Interviewer: The target is an AMP-dependent synthetase/ligase domain-containing protein from Prosthecomicrobium hirschii, possibly just one domain: MAFVQSDLDALDAAMRGGVKSLRTADGKTIEYQSVSDYQRLRAMMLDDIAAASPARVSRSLVVGHDRG

The starting nanobody, numbered sequentially along its chain, is: QVQLVESGGGSVQAGGSLRLSCVASGDTFSLKLMGWFRQAPGKEREGVAALPTDSGITYYADSVKGRFTVSLDNAKNTVYLQMNSLKPEDTALYYCAAANRASYSEPFSLNYDYWGQGTQVTVSA

A model of the two together, with the target as the first chain:
Amino acid sequence: MAFVQSDLDALDAAMRGGVKSLRTADGKTIEYQSVSDYQRLRAMMLDDIAAASPARVSRSLVVGHDRG
Amino acid sequence: QVQLVESGGGSVQAGGSLRLSCVASGDTFSLKLMGWFRQAPGKEREGVAALPTDSGITYYADSVKGRFTVSLDNAKNTVYLQMNSLKPEDTALYYCAAANRASYSEPFSLNYDYWGQGTQVTVSA
């Protein structure tokens, strides 16, 4: 499964707590060793979350160009 | 072309340990992801542990976390699975797998490019 928001939250919480491990929503444990590993994971999670967003087609705004 | 050969399987009593090895040969520079899968009789093949070949990131299935450790020796093109605190439910044919693509979110997808023949692990109560 692609990464979801709760995976990102778990990764950031792990980093704040000094823990090099997180459990994903789909039941995997991910371990990382370095800040560069953390940054790589975080970037991939953000990409997956963005790719899952329906907001790519935001032009339901016939009346305006609002970002809402 | 890549060939994968597993070894280290065997029979052990519950609570015991085994260490599996998988030697990769051929065009190993193209490998981006390596992993261990298992299949018990009557069950689907499932991912156990995996790692990208160019980082310190490792993945574990929930059922094996804290008991199994995956590691890679790049100098020997060998991936290992250290299995501790073995349980009867760990009994399965264990496969080594490798892929030319990295996958950070789906390391346990079965779409790996290369597979070994498997090594049997049997854990008796």

Where do they meet?

Designer: The binder's CDR2 lies against target helix residues D37, R40 and L41, then continues into framework that pairs with the target strand from T29 to E31. CDR3 reaches the target's N-terminus, K28 and the helix. Every structure and outcome here is computed rather than measured.

Interviewer: Binder S105, in CDR3, touches target A2 and F3 and makes a backbone hydrogen bond with K28. What does S to N at position 105 do?

Designer: Predicted binding is essentially unchanged. Asparagine keeps those contacts and adds a hydrogen bond to target D48, perhaps merely replacing one with water. Serine stays.

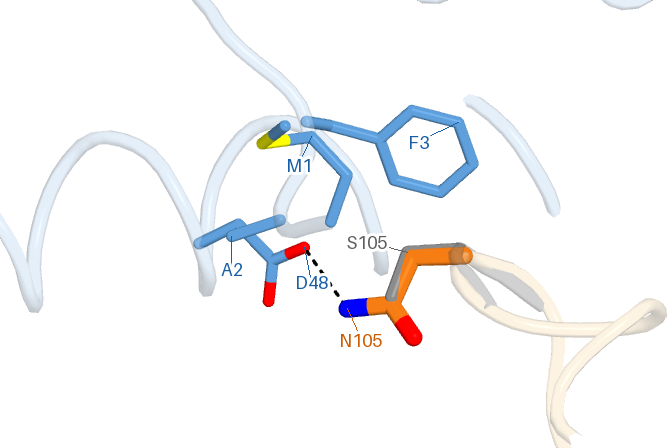
S to N at position 105 beside target M1, A2, F3 and D48, with the old side chain gray, the new orange and the target blue. Here and below, any dashes link polar atoms that lie close in one sampled model; the text follows the consensus of the predictions, so the two can differ.

Interviewer: Binder Y59 in CDR2 rests on target I30, and P107 in CDR3 on K28. How does Y to A at position 59, with P to Q at position 107, rank?

Designer: Below the starting design in predicted binding, so both are dropped. A59 touches K28 instead of I30, Q107 only grazes them, and binder Y104 picks up L41. Uncovering hydrophobic I30 may hurt, but either change could be responsible.

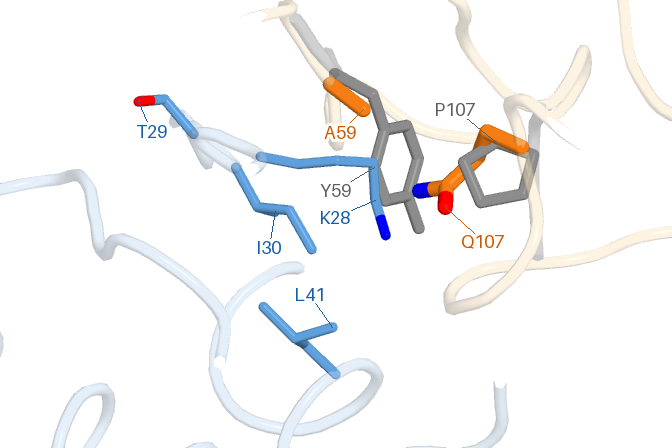
Y to A at position 59 and P to Q at position 107, near target K28, I30 and L41.

Interviewer: I worry that P to V at position 107 alone might spoil that K28 contact. Should I?

Designer: No, binding is predicted to improve, and this becomes the working design. Valine still meets K28, and binder Y59 now does too. A branched hydrocarbon probably suits the nonpolar stem of that lysine.

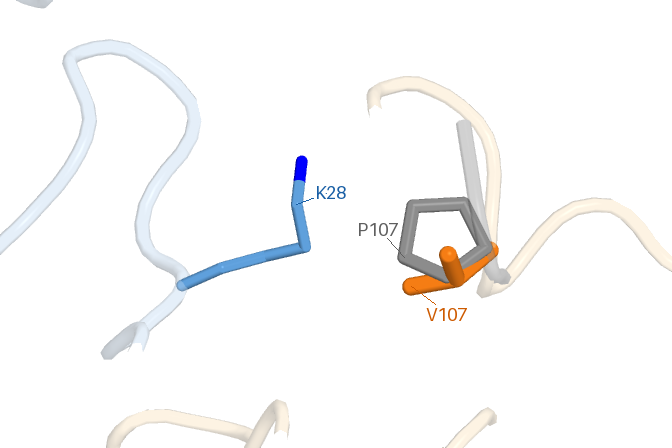
P to V at position 107, beside target K28.

Interviewer: Neither binder P52 in CDR2 nor N111 in CDR3 steadily touches the target. What follows from P to M at position 52 with N to D at position 111?

Designer: Modelled binding strengthens, and both carry forward. Neither new residue makes a lasting contact, and Y59 loses K28, so the contacts don't explain the gain.

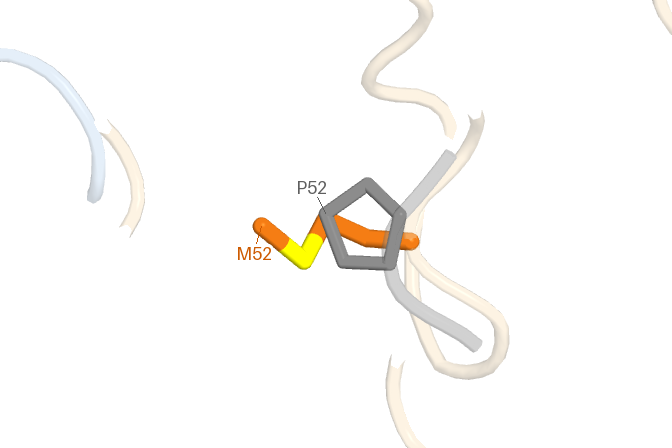
P to M at position 52, with no target residue close enough to draw.

Interviewer: Binder I57 sits against target D37 and L41. Binder Y104 touches F3, R40 and M44, hydrogen-bonding to R40. Where does I to P at position 57, with Y to D at position 104, place?

Designer: Far below the working design in the predictions, with no reliable bound arrangement. Proline constrains the backbone and aspartate removes a broad aromatic surface; either might undo the fit.

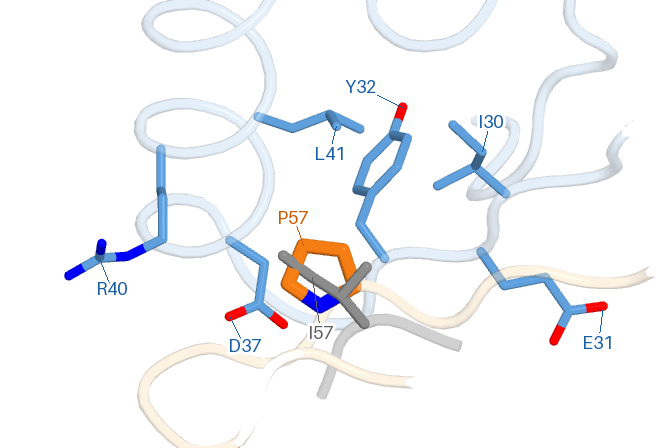
I to P at position 57, near target I30, D37, R40 and L41.

Interviewer: Binder S55 just brushes target D37 and R40. Is S to R at position 55 risky, together with I to R at position 57, over D37 and L41?

Designer: Yes, predicted binding falls sharply, and the complex becomes uncertain. Although D37 is acidic, the arginines may crowd the helix and repel R40. Neither is kept.

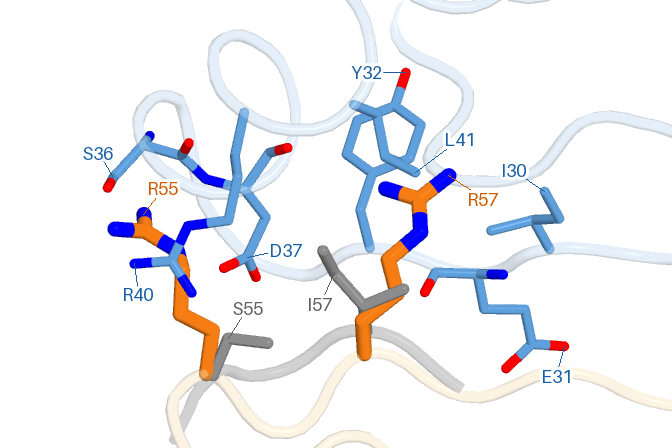
S to R at position 55 and I to R at position 57, overlaid on the earlier pose near target D37, R40 and L41.

Interviewer: Binder D54 forms a salt bridge with target R40, while S105 contacts A2, F3 and K28. What about D to R at position 54 with S to D at position 105?

Designer: Much weaker binding is expected, with no convincing placement, so both are discarded. R54 would swap attraction to R40 for repulsion, and D105 could repel target D48. Their effects can't be separated.

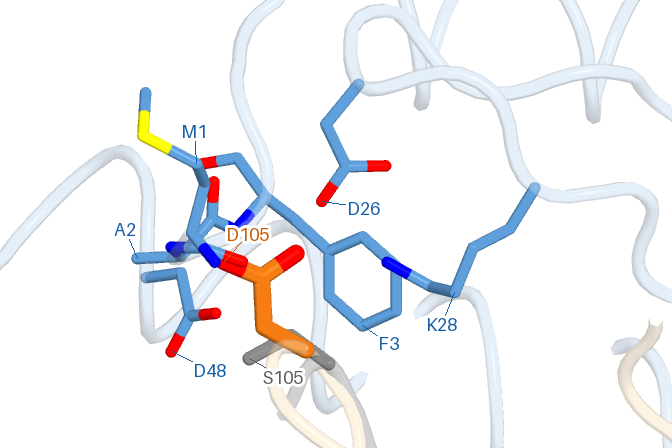
S to D at position 105, overlaid on the earlier pose near target F3, D26, K28 and D48.

Interviewer: How does S to N at position 55, that light contact with target D37 and R40, compare?

Designer: It is predicted to be level with the working design. Asparagine skims the same residues, suggesting room for a small polar group. Serine remains.

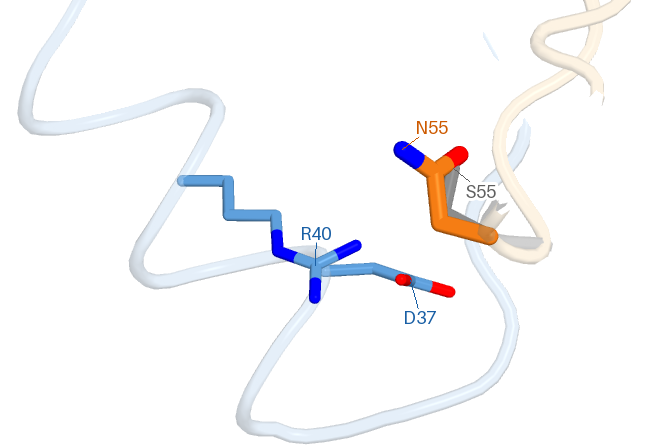
S to N at position 55, beside target D37 and R40.

Interviewer: Should I fear I to L at position 57, against target D37 and L41, paired with S to T at position 105, against A2, F3 and K28?

Designer: Yes, computed binding is far worse, without a dependable pose, so neither stays. Both look conservative, but leucine moves a branch and threonine adds one. Shape may matter at either position.

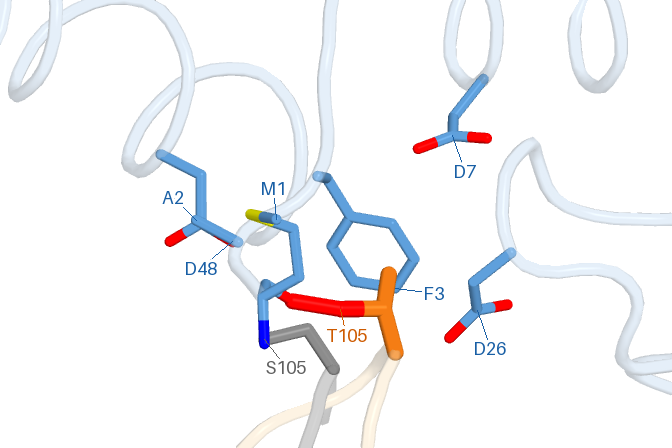
S to T at position 105, near target M1, A2, F3 and D48.

Interviewer: Binder T58 pairs its backbone with target E31, and Y59 lies on I30. What happens with T to K at position 58 and Y to F at position 59?

Designer: Predicted binding increases, making this the working design. Both contacts persist. Binder M52 now meets R40 and M44, and I57 adds R40. Meanwhile Y104 leaves R40 and M44 for the target's N-terminus and the turn around D26, and S105 loses A2.

Phenylalanine may suit nonpolar I30, and lysine may complement E31, though no salt bridge appears. Neither change can take sole credit.

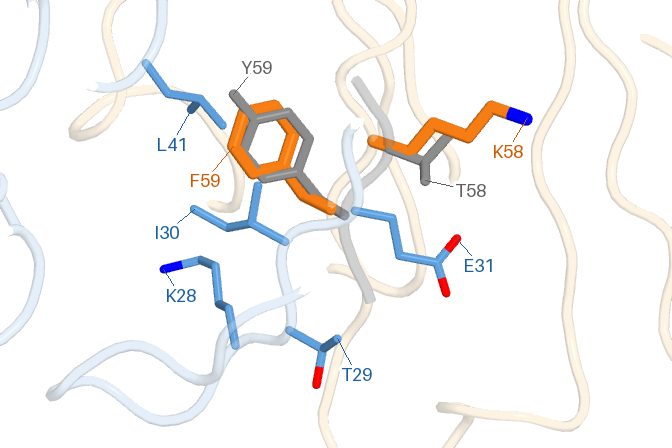
T to K at position 58 and Y to F at position 59, near target K28, T29, I30 and E31.

Interviewer: Binder S55 still scarcely reaches target D37 and R40. How does S to T at position 55 rank?

Designer: About level in predicted binding, so it isn't adopted. Threonine settles against R40, but this peripheral contact apparently adds little.

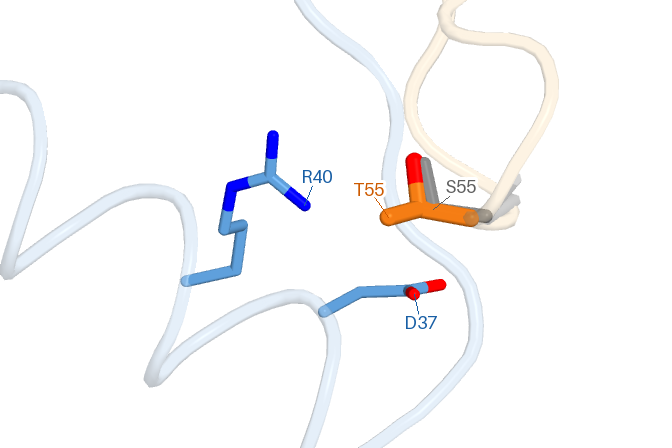
S to T at position 55, beside target D37 and R40.

Interviewer: Binder Y104 now touches target M1, A2, F3, T24, D26 and K28, with hydrogen bonds to T24 and D26. S105 grazes M1 and A2. Could Y to N at position 104 with S to G at position 105 do damage?

Designer: Yes, binding is predicted to weaken, and both are dropped. N104 contacts and hydrogen-bonds to D48, while the G105 backbone bonds with K28 and D48. Binder D62 gains G27, and E106 gains M1. These apparently can't replace the ring's packing, though glycine's flexibility could also cost something.

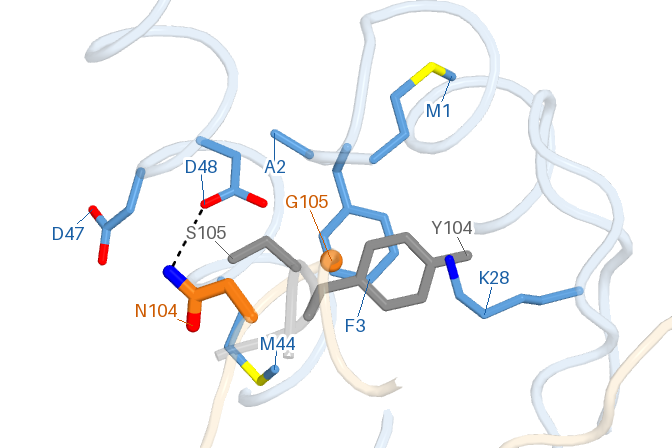
Y to N at position 104 and S to G at position 105, near target F3, K28, M44 and D48.

Interviewer: Binder G56 hydrogen-bonds through its backbone to target D37, and I57 covers D37, R40 and L41. What is the effect of G to R at position 56 with I to K at position 57?

Designer: Modelled binding drops steeply, leaving no trustworthy pose. Losing glycine may strain the turn, while lysine brings positive charge toward R40 and nonpolar L41. The working design stands.

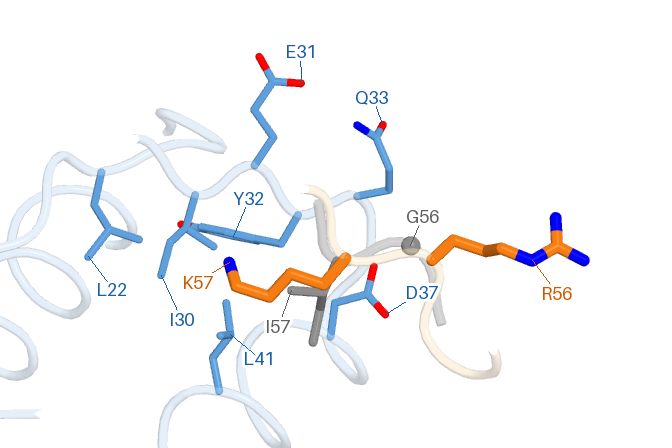
G to R at position 56 and I to K at position 57, overlaid on the earlier pose near target I30, D37 and L41.

Interviewer: Binder F59 lies on target I30, and Y104 bridges the N-terminus and the D26 turn. Where does F to L at position 59, with Y to F at position 104, fall?

Designer: Far below the working design, by prediction. L59 touches K28 and I30. F104 moves to I30 and M44, giving up the T24 and D26 hydrogen bonds, and binder S105 gains F3. The missing hydroxyl may matter, but so may the ring lost at 59.

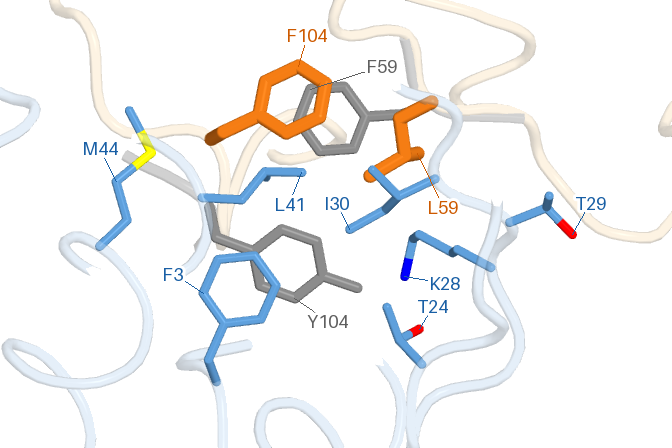
F to L at position 59 and Y to F at position 104, near target T24, K28, I30 and M44.

Interviewer: Should Y to L at position 104 alone worry me, given the tyrosine's bonds to target T24 and D26?

Designer: Yes, weaker binding is expected, so tyrosine stays. Leucine touches F3 and M44, and binder D62 gains G27. Hydrophobicity alone seems insufficient: leucine lacks both the reach and the hydroxyl.

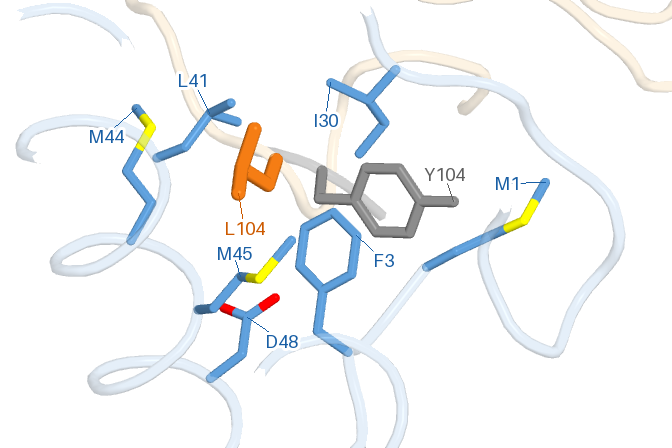
Y to L at position 104, near target F3, I30 and M44.

Interviewer: What does I to Q at position 57 do on its own, where isoleucine meets target D37, R40 and L41?

Designer: Predicted binding becomes far weaker, with no credible docking. This isolates position 57 as sensitive. Since every variant replacing it fares badly, even one with leucine, isoleucine's particular nonpolar shape probably matters.

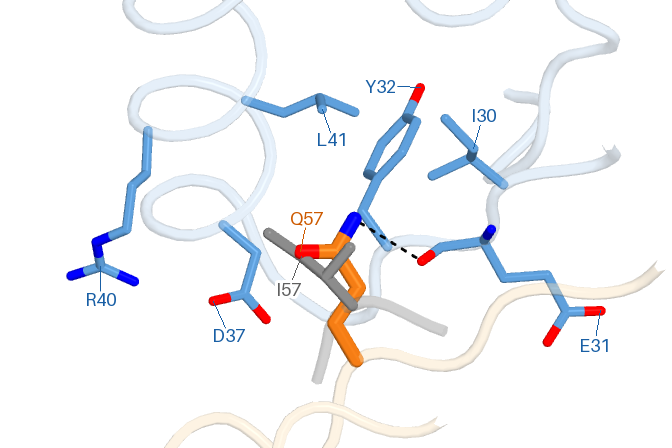
I to Q at position 57, near target I30, D37, R40 and L41.

Interviewer: Which design is best overall?

Designer: The one combining M52, K58, F59, V107 and D111. It is predicted to bind far better than the start, with a confidently modelled interface: QVQLVESGGGSVQAGGSLRLSCVASGDTFSLKLMGWFRQAPGKEREGVAALMTDSGIKFYADSVKGRFTVSLDNAKNTVYLQMNSLKPEDTALYYCAAANRASYSEVFSLDYDYWGQGTQVTVSA

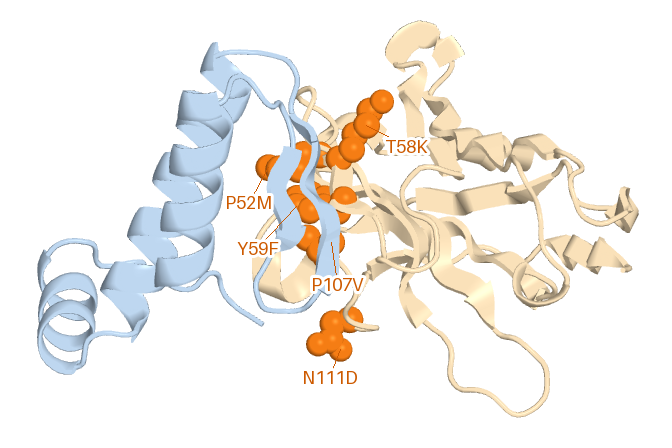
The final complex, with the target pale blue, the binder pale orange and the changed side chains as orange spheres.

Interviewer: So what does this target want from a binder?

Designer: Against its helix, the predictions favor isoleucine at binder position 57, supported by G56 bonding to D37, acidic D54 opposite R40, and M52 against R40 and M44. Along its strand, they favor backbone pairing through K58 and Y60, an aromatic ring at 59 over I30, and D62's salt bridge to R23. In CDR3, they favor tyrosine at 104 reaching T24 and D26, with nonpolar V107 and F108 against K28.

Position 55 tolerates small polar side chains without a predicted gain. Avoid replacing I57 or Y104, and be wary of positive charge at positions 54 through 57, although that evidence comes from paired changes.